# Reading a nanobody interface with an acyl carrier protein

The starting design is a 118-residue nanobody set against a largely helical surface of an acyl carrier protein from Pseudoteredinibacter isoporae.

Target sequence: MGLDTVELVMWVEEEFDISLSDDEASVVLTVGDLAELIANKVNEKHGKRWTYIDPLPAVIDVLVKDYGVKREKISTASRIVDDLGLD

Starting nanobody: QVQLVETGGGLVQPGGSLKLSCAASGSTISSYIMGWYRQAPGKQRELVATMYSRGGTDSEDSVKGRFTISRDNAKNTVYLQMNSLKPEDTAVYYCNALLLRGGLVSYWGQGTQVTVSS

Backbone model:
């Protein structure tokens, strides 16, 4: 994982109050994958009933604001590294 | 603790307009990321527009330029102005309130039906 992806994982852990293992983080490919992982971890730790659509707005916001990704490039199918250019 | 009630749906012809309202009670909407979502029959619910707690807005590409999210804090209400409606916009529209870090809560309204048909 490059610096951008490490920072993104740390942001996720802090913002959603969850823990992601290196193994869990390493299988995330798309924005949709990340949102689904977040929802699953939030459900497990905090007893919520989230699906990927619940954290999605916050994930999009961080990609635009903190990583400079153009909003029009972001969909649930967008690959965080290959399509959006995070290292 | 927040209850959301959507209104304003209905039957409209292609090219027409509707304005949806999401009235919130129990808590102020300014603390939440507010969103409009939609679900067409047989499809998964999808994000349409977002109002961030700091006031920024965003619309998904499929509706960009046609749908505008706004809010009235005095009425504790979020709106979705829908212009240039297409048959593809036919769905149940849901309002959502998301609060991070302060309890990780997500509340949904009951939804309002929008049908675009000639």

Numbering is sequential along each chain, not by an antibody scheme. The binder's CDR3 lies along target Glu14, Glu15, Phe16 and Trp50, while framework Tyr37, Arg45 and Trp108 gather around target Ile53. CDR2 reaches target Asp61, Lys65 and Arg71.

All structures and binding outcomes here are computed predictions, not measurements. Each round edits the nanobody, beginning from the running best.

## 1. G103H

Gly103 in CDR3 makes a backbone hydrogen bond to target Lys48. What does histidine do here?

Predicted binding is greatly improved, and G103H is carried forward. His103 only grazes Lys48, while binder Trp108 gains a hydrogen bond to target Asp54. The benefit may be indirect, since replacing glycine restricts a loop's shape.

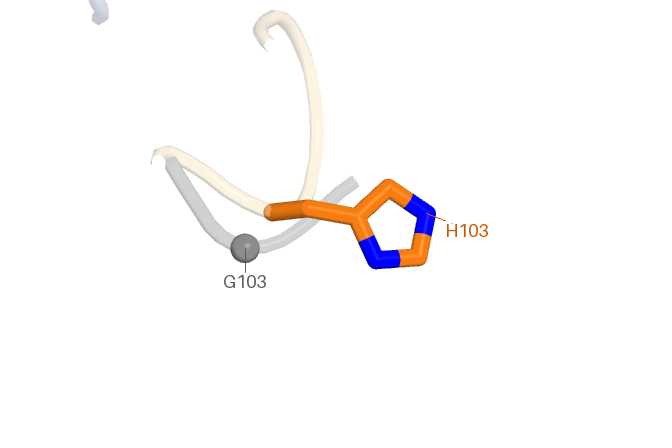
G103H is shown with no target residue near enough to draw; close-ups use gray for old side chains, orange for new and blue for the target. Throughout, dashed lines are the polar contacts of just the one model drawn; the description keeps to bonds found in a majority of the models.

## 2. I33Y+L98G+L100F

Ile33 in CDR1 brushes target Pro57 and Ala58. In CDR3, Leu98 rests on target Trp50, and Leu100 on Glu15, Phe16 and Trp50. How do two rings and a glycine compare?

The predicted effect is strongly negative, with no reliable pose. Lost packing or crowding could be responsible, but the edits cannot be separated.

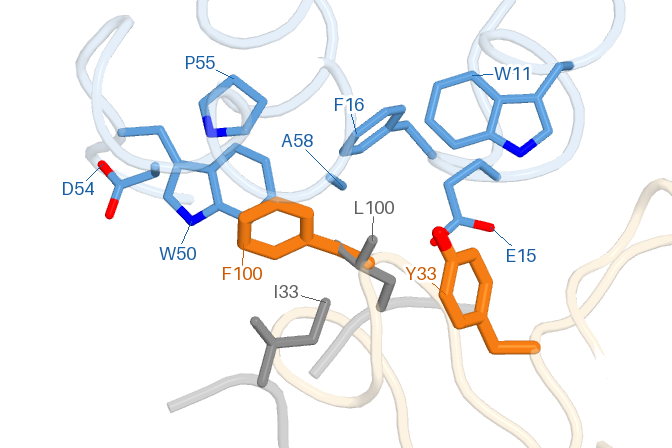
L100F and I33Y appear with target Trp11, Glu15, Phe16, Trp50 and Ala58.

## 3. N96R

Asn96 in CDR3 lies at the edge of target Asp54. What follows from placing a positive charge here?

Predicted affinity falls sharply, and the binder's placement becomes uncertain. Opposite charges look complementary, but this design may not accommodate the long side chain.

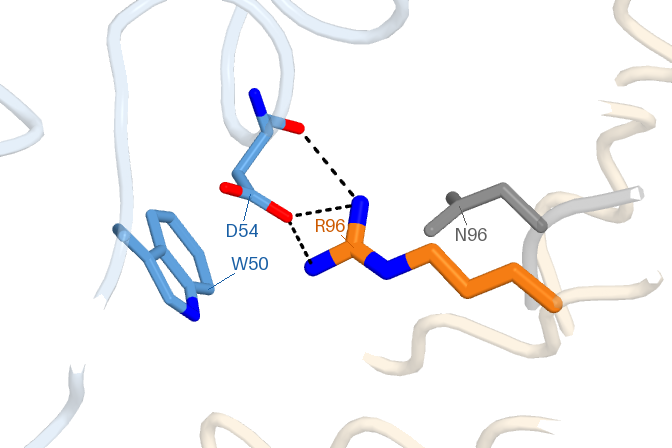
N96R is shown beside target Trp50 and Asp54.

## 4. S106H

Ser106 in CDR3 sits against target Trp50 and Asp54, hydrogen bonding to the latter. How does a larger polar residue fare?

The edit is predicted to destabilize the complex severely, leaving no dependable pose. A ring probably cannot match serine's short hydrogen bond in the same space.

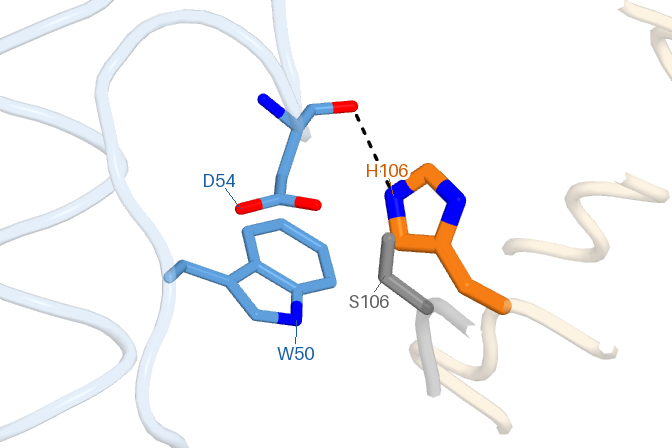
S106H appears with target Trp50 and Asp54.

## 5. Y52N+D58I+V105I

In CDR2, Tyr52 bonds to the backbone of target Pro57 and leans on Asp61, while Asp58 forms a salt bridge with target Arg71. Val105 in CDR3 skims target Lys48 and Trp50. Which way does predicted binding move?

It is greatly reduced. Asn52 and Ile105 make only marginal contact, and Ile58 meets target Val64 and Arg71 without a salt bridge. Binder Asp61 also approaches target Glu72, a like charge. Poorer polar pairing is a plausible cause.

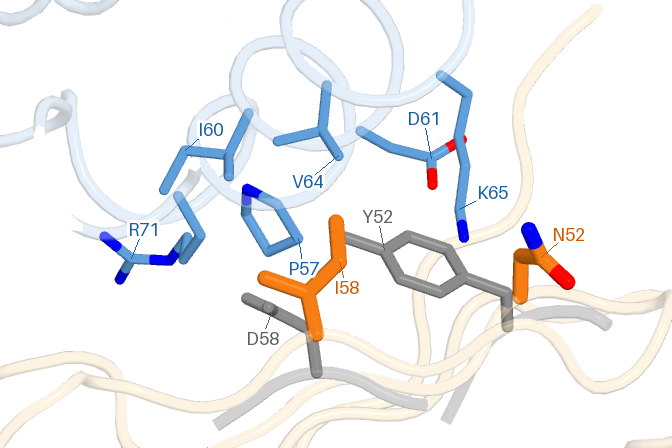
D58I and Y52N are drawn with target Pro57, Asp61, Val64 and Arg71.

## 6. S31G+R54Q+N96R

Ser31 in CDR1 has no lasting contact, Arg54 in CDR2 sits near the like-charged target Lys65, and Asn96 grazes target Asp54. What do these edits do together?

Predicted affinity rises sharply, and all three join the running best. The pose shifts: Gln54 settles against Lys65, and Arg96 forms a salt bridge with Asp54 and bonds to its backbone. Gly31 makes no steady contact. Binder Ile33 gains packing on target Pro57 and Asp61, while binder Glu60 loses its bridge to target Arg71.

N96R alone fared badly, so its value appears to depend on its companions. Relieving repulsion at Lys65 may permit a pose that suits it.

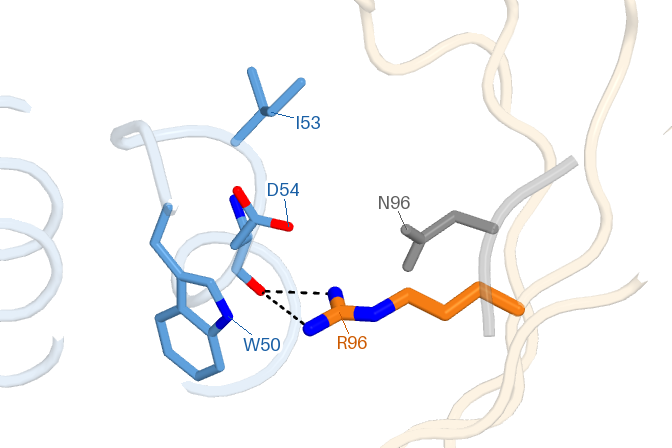
N96R is shown with target Trp50, Ile53 and Asp54.

## 7. G56R+L99E+G102E

Gly56 in CDR2 is just within reach of target Arg71. In CDR3, Leu99 brushes target Glu15, and Gly102 brushes Glu14 and Glu15. What comes of adding three charges?

Predicted binding is much reduced, and no convincing pose emerges. Each new charge would sit near one of the same sign, so repulsion is a likely contributor.

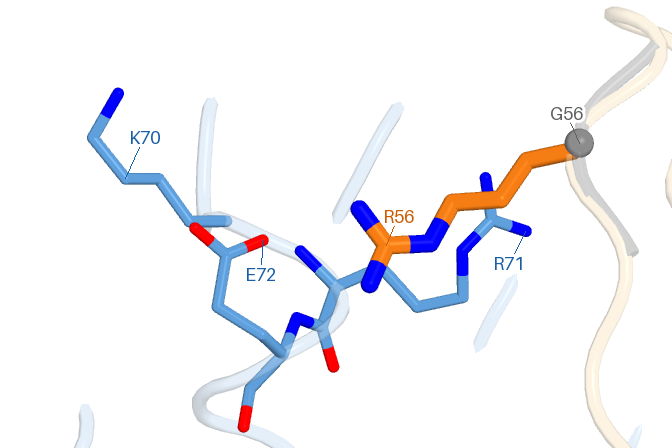
G56R is overlaid on the earlier pose, near target Lys70, Arg71 and Glu72.

## 8. I33L

Ile33 now rests on target Pro57, Ala58 and Asp61. What happens with its isomer, leucine?

The predicted effect is strongly negative, with no trustworthy placement. Size and hydrophobicity are preserved, which suggests that isoleucine's branching near the backbone matters.

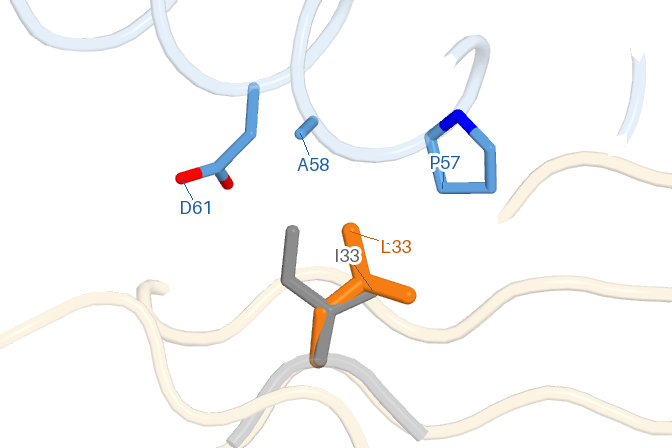
I33L is superimposed on the earlier pose with target Pro57, Ala58 and Asp61.

## 9. Y52W

Tyr52 lies among target Pro57, Ile60, Asp61 and Arg71. How does a larger aromatic compare?

Predicted affinity falls steeply, and the pose is unresolved. Tryptophan may be too broad for a site that tyrosine already fills.

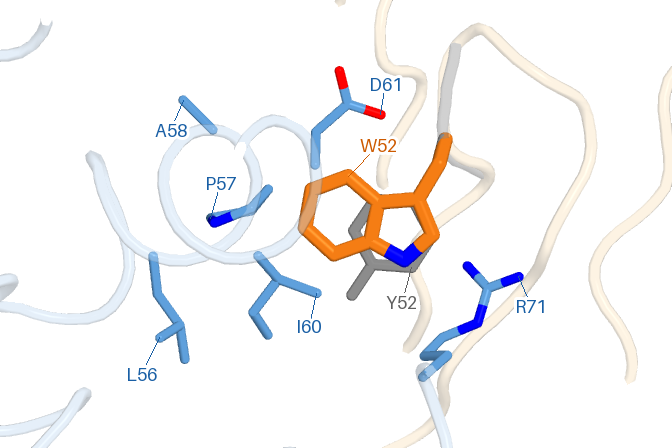
Y52W is placed on the earlier pose among target Pro57, Ile60, Asp61 and Arg71.

## 10. L99I

Leu99 has only glancing contact with target Glu15. What is the effect of moving its branch point?

The edit is predicted to stabilize the complex and is kept. Ile99 remains peripheral, but binder Leu104 gains a backbone hydrogen bond to Glu15. Isoleucine may favor a loop shape that presents the backbone better.

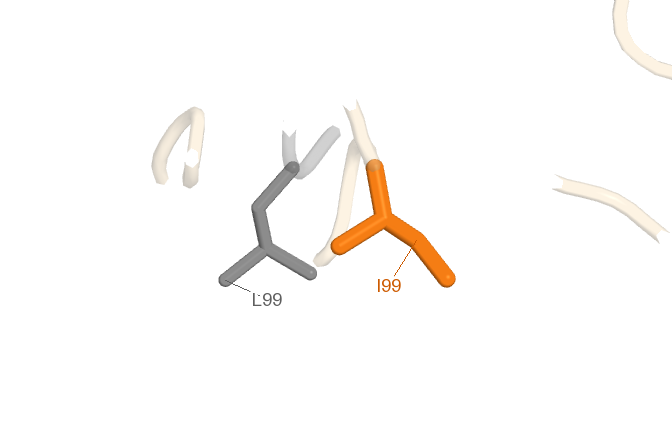
L99I is shown with no target residue close enough to draw.

## 11. H103G

His103 now skirts target Glu14 and Glu15. What does returning to glycine do in this setting?

Predicted binding is reduced, so histidine stays. Gly103 grazes Glu15, binder Gly102 loses its backbone bond to that residue, and binder Arg45 loses a salt bridge to target Asp54. As in round 1, histidine seems to act through the surrounding structure.

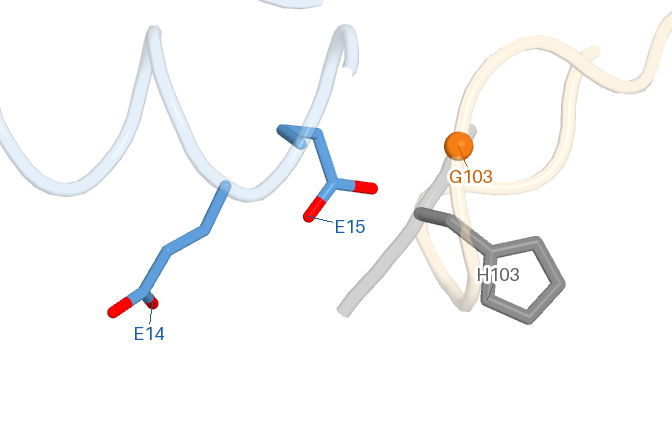
H103G appears beside target Glu14 and Glu15.

## 12. I33Y+D58W+L100T

Ile33 contacts target Pro57 and Asp61, Asp58 pairs with target Arg71, and Leu100 nestles against target Trp11, Glu15 and Ala58. How do two aromatics and a threonine fare?

The predicted effect is negative. Tyr33 hydrogen bonds to target Asp61, Trp58 to the backbone of target Ile74, and Thr100 to Glu15. These bonds apparently do not repay the loss of Leu100's packing on Trp11 and the salt bridges from binder Asp58 and Arg45.

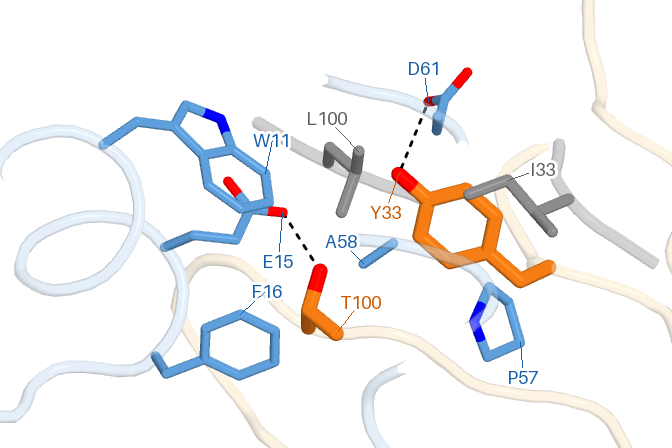
I33Y and L100T are drawn with target Trp11, Glu15, Phe16, Pro57 and Asp61.

## 13. I33N

Ile33 sits against target Pro57 and Asp61. What does a polar amide do in its place?

Predicted affinity drops heavily, and no credible pose is found. Taken with I33L, this suggests that the site favors isoleucine's particular nonpolar shape.

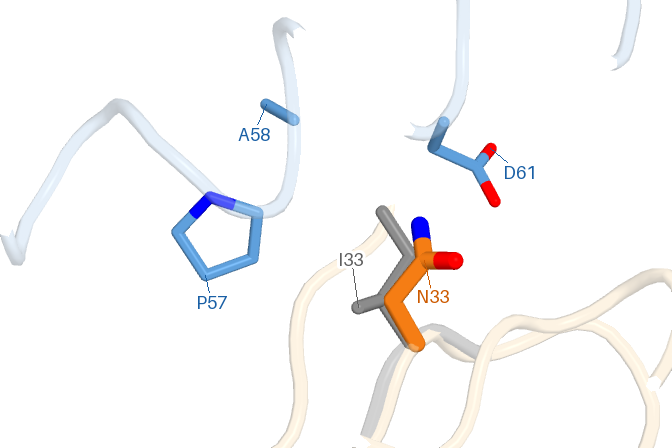
I33N is overlaid on the earlier pose beside target Pro57, Ala58 and Asp61.

## 14. D58R+L100F+H103G

Asp58 bridges to target Arg71, Leu100 contacts target Trp11, Glu15 and Ala58, and His103 brushes target Glu14 and Glu15. What results from changing all three?

The combination is predicted to destabilize the complex greatly, leaving the pose in doubt. Arg58 would face another arginine, and H103G is already unfavorable alone, so several costs may add up.

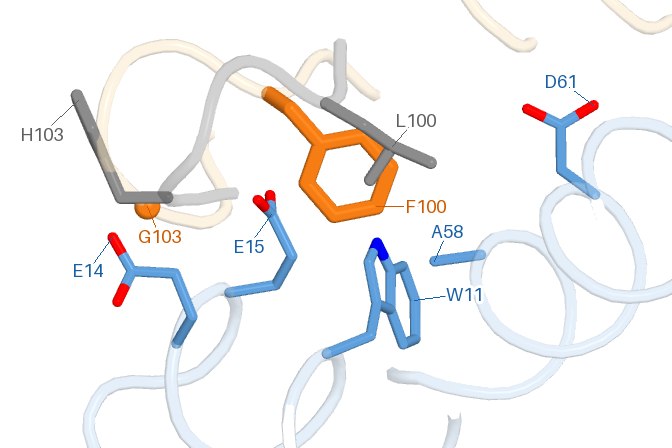
L100F and H103G appear with target Trp11, Glu14, Glu15 and Ala58.

## 15. T50F+S53Q+H103N

In CDR2, Thr50 touches target Pro57, and Ser53 hydrogen bonds to target Asp61 through both backbone and side chain. His103 borders target Glu14 and Glu15. How does this set compare?

Predicted binding is far weaker. Phe50 reaches target Ile60 as well as Pro57, but Gln53 loses both bonds and Asn103 has no stable contact. Binder Ile33 also slips off Pro57 and Asp61, and binder Arg45 loses its salt bridge. The added bulk may displace its neighbors, though no edit is isolated.

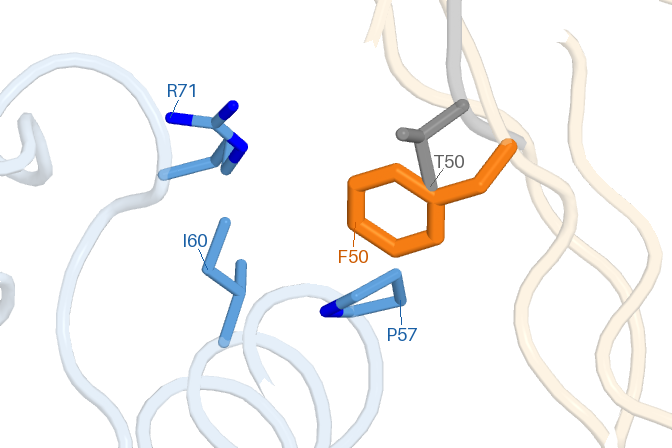
T50F is shown with target Pro57, Ile60 and Arg71.

## 16. S53G+D58H+L100F

Ser53 bonds to target Asp61, Asp58 pairs with target Arg71, and Leu100 lies against target Trp11, Glu15 and Ala58. What do glycine, histidine and phenylalanine bring?

Predicted affinity falls a long way, with no settled pose. Removing both a hydroxyl and a negative charge probably undermines CDR2's polar contacts, though L100F may contribute.

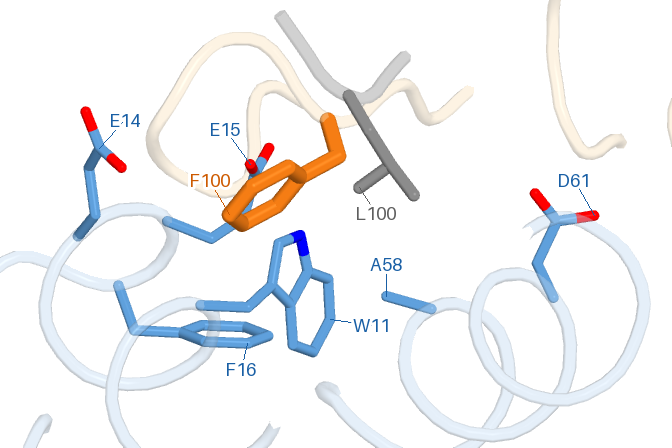
L100F is superimposed on the earlier pose near target Trp11, Glu15, Phe16 and Ala58.

## 17. R96L

Arg96 lies against target Asp54 and hydrogen bonds to its backbone. What happens with a nonpolar side chain?

Predicted binding is sharply reduced. Leu96 cannot make that bond and only skims target Asp54 and Pro57. Binder Thr50 loses contact with Pro57, and binder Leu100 with target Ala58. In this pose, arginine seems to anchor the interface.

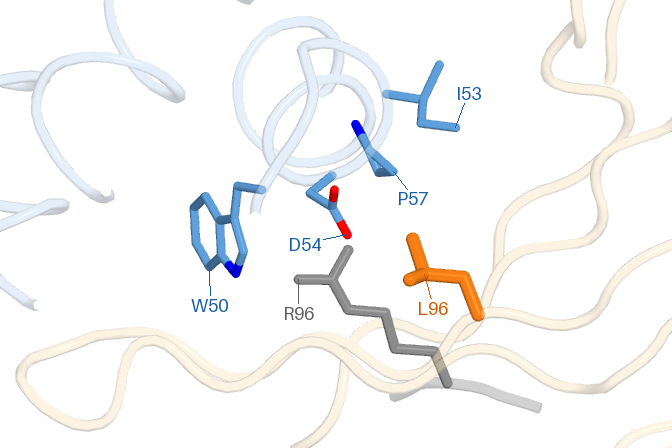
R96L is drawn with target Trp50, Ile53, Asp54 and Pro57.

## 18. L100F

Leu100 rests on target Trp11, Glu15 and Ala58. What does phenylalanine do with no accompanying edits?

The predicted effect is negative. Phe100 keeps the same partners, but binder Arg101 and Gly102 lose their backbone bonds to Glu15. The ring probably nudges the loop out of position.

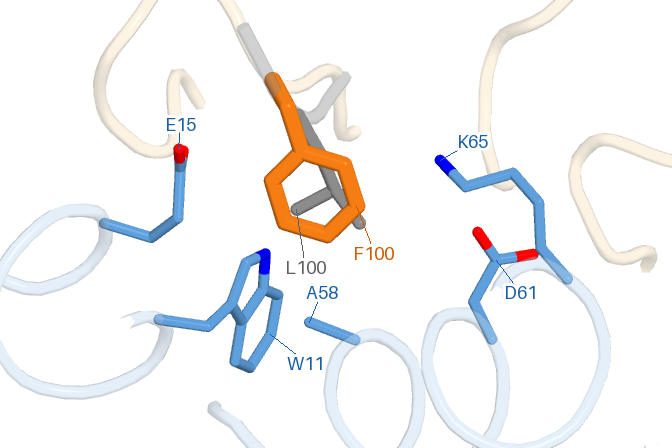
L100F appears with target Trp11, Glu15, Ala58, Asp61 and Lys65.

## What the predictions favor

The best design overall comes from round 10 and carries S31G+R54Q+N96R+L99I+G103H. Its predicted binding is greatly improved over the start, and its modelled interface is confident.

Final nanobody: QVQLVETGGGLVQPGGSLKLSCAASGSTISGYIMGWYRQAPGKQRELVATMYSQGGTDSEDSVKGRFTISRDNAKNTVYLQMNSLKPEDTAVYYCRALILRGHLVSYWGQGTQVTVSS

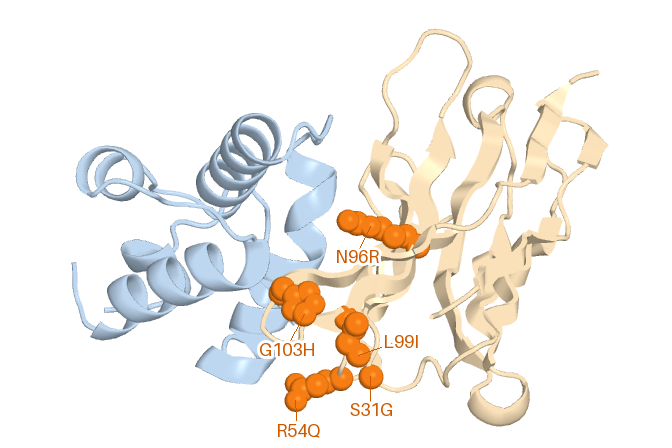
The final complex shows the target in pale blue and the binder in pale orange, with side chains that differ from the start as orange spheres.

The predictions favor close fit around target Pro57 and Asp61: isoleucine at binder position 33, tyrosine at 52, and small hydroxyl side chains at 50 and 53. Framework Tyr37 and Leu47 cover target Ile53.

They also favor matching the local charge. Binder Arg45 and Arg96 meet target Asp54, Asp58 meets target Arg71, and neutral Gln54 lies against target Lys65. Arg96 is favored only in the design that also carries Gly31 and Gln54.

In CDR3, Leu100 suits target Trp11 and Ala58, while the backbone of binder residues 101, 102 and 104 bonds to target Glu15. Ile99 and His103 appear to support that arrangement with little contact of their own.

The predictions argue against like charges facing each other, larger rings at binder positions 52, 100 and 106, and giving up established polar contacts for extra packing.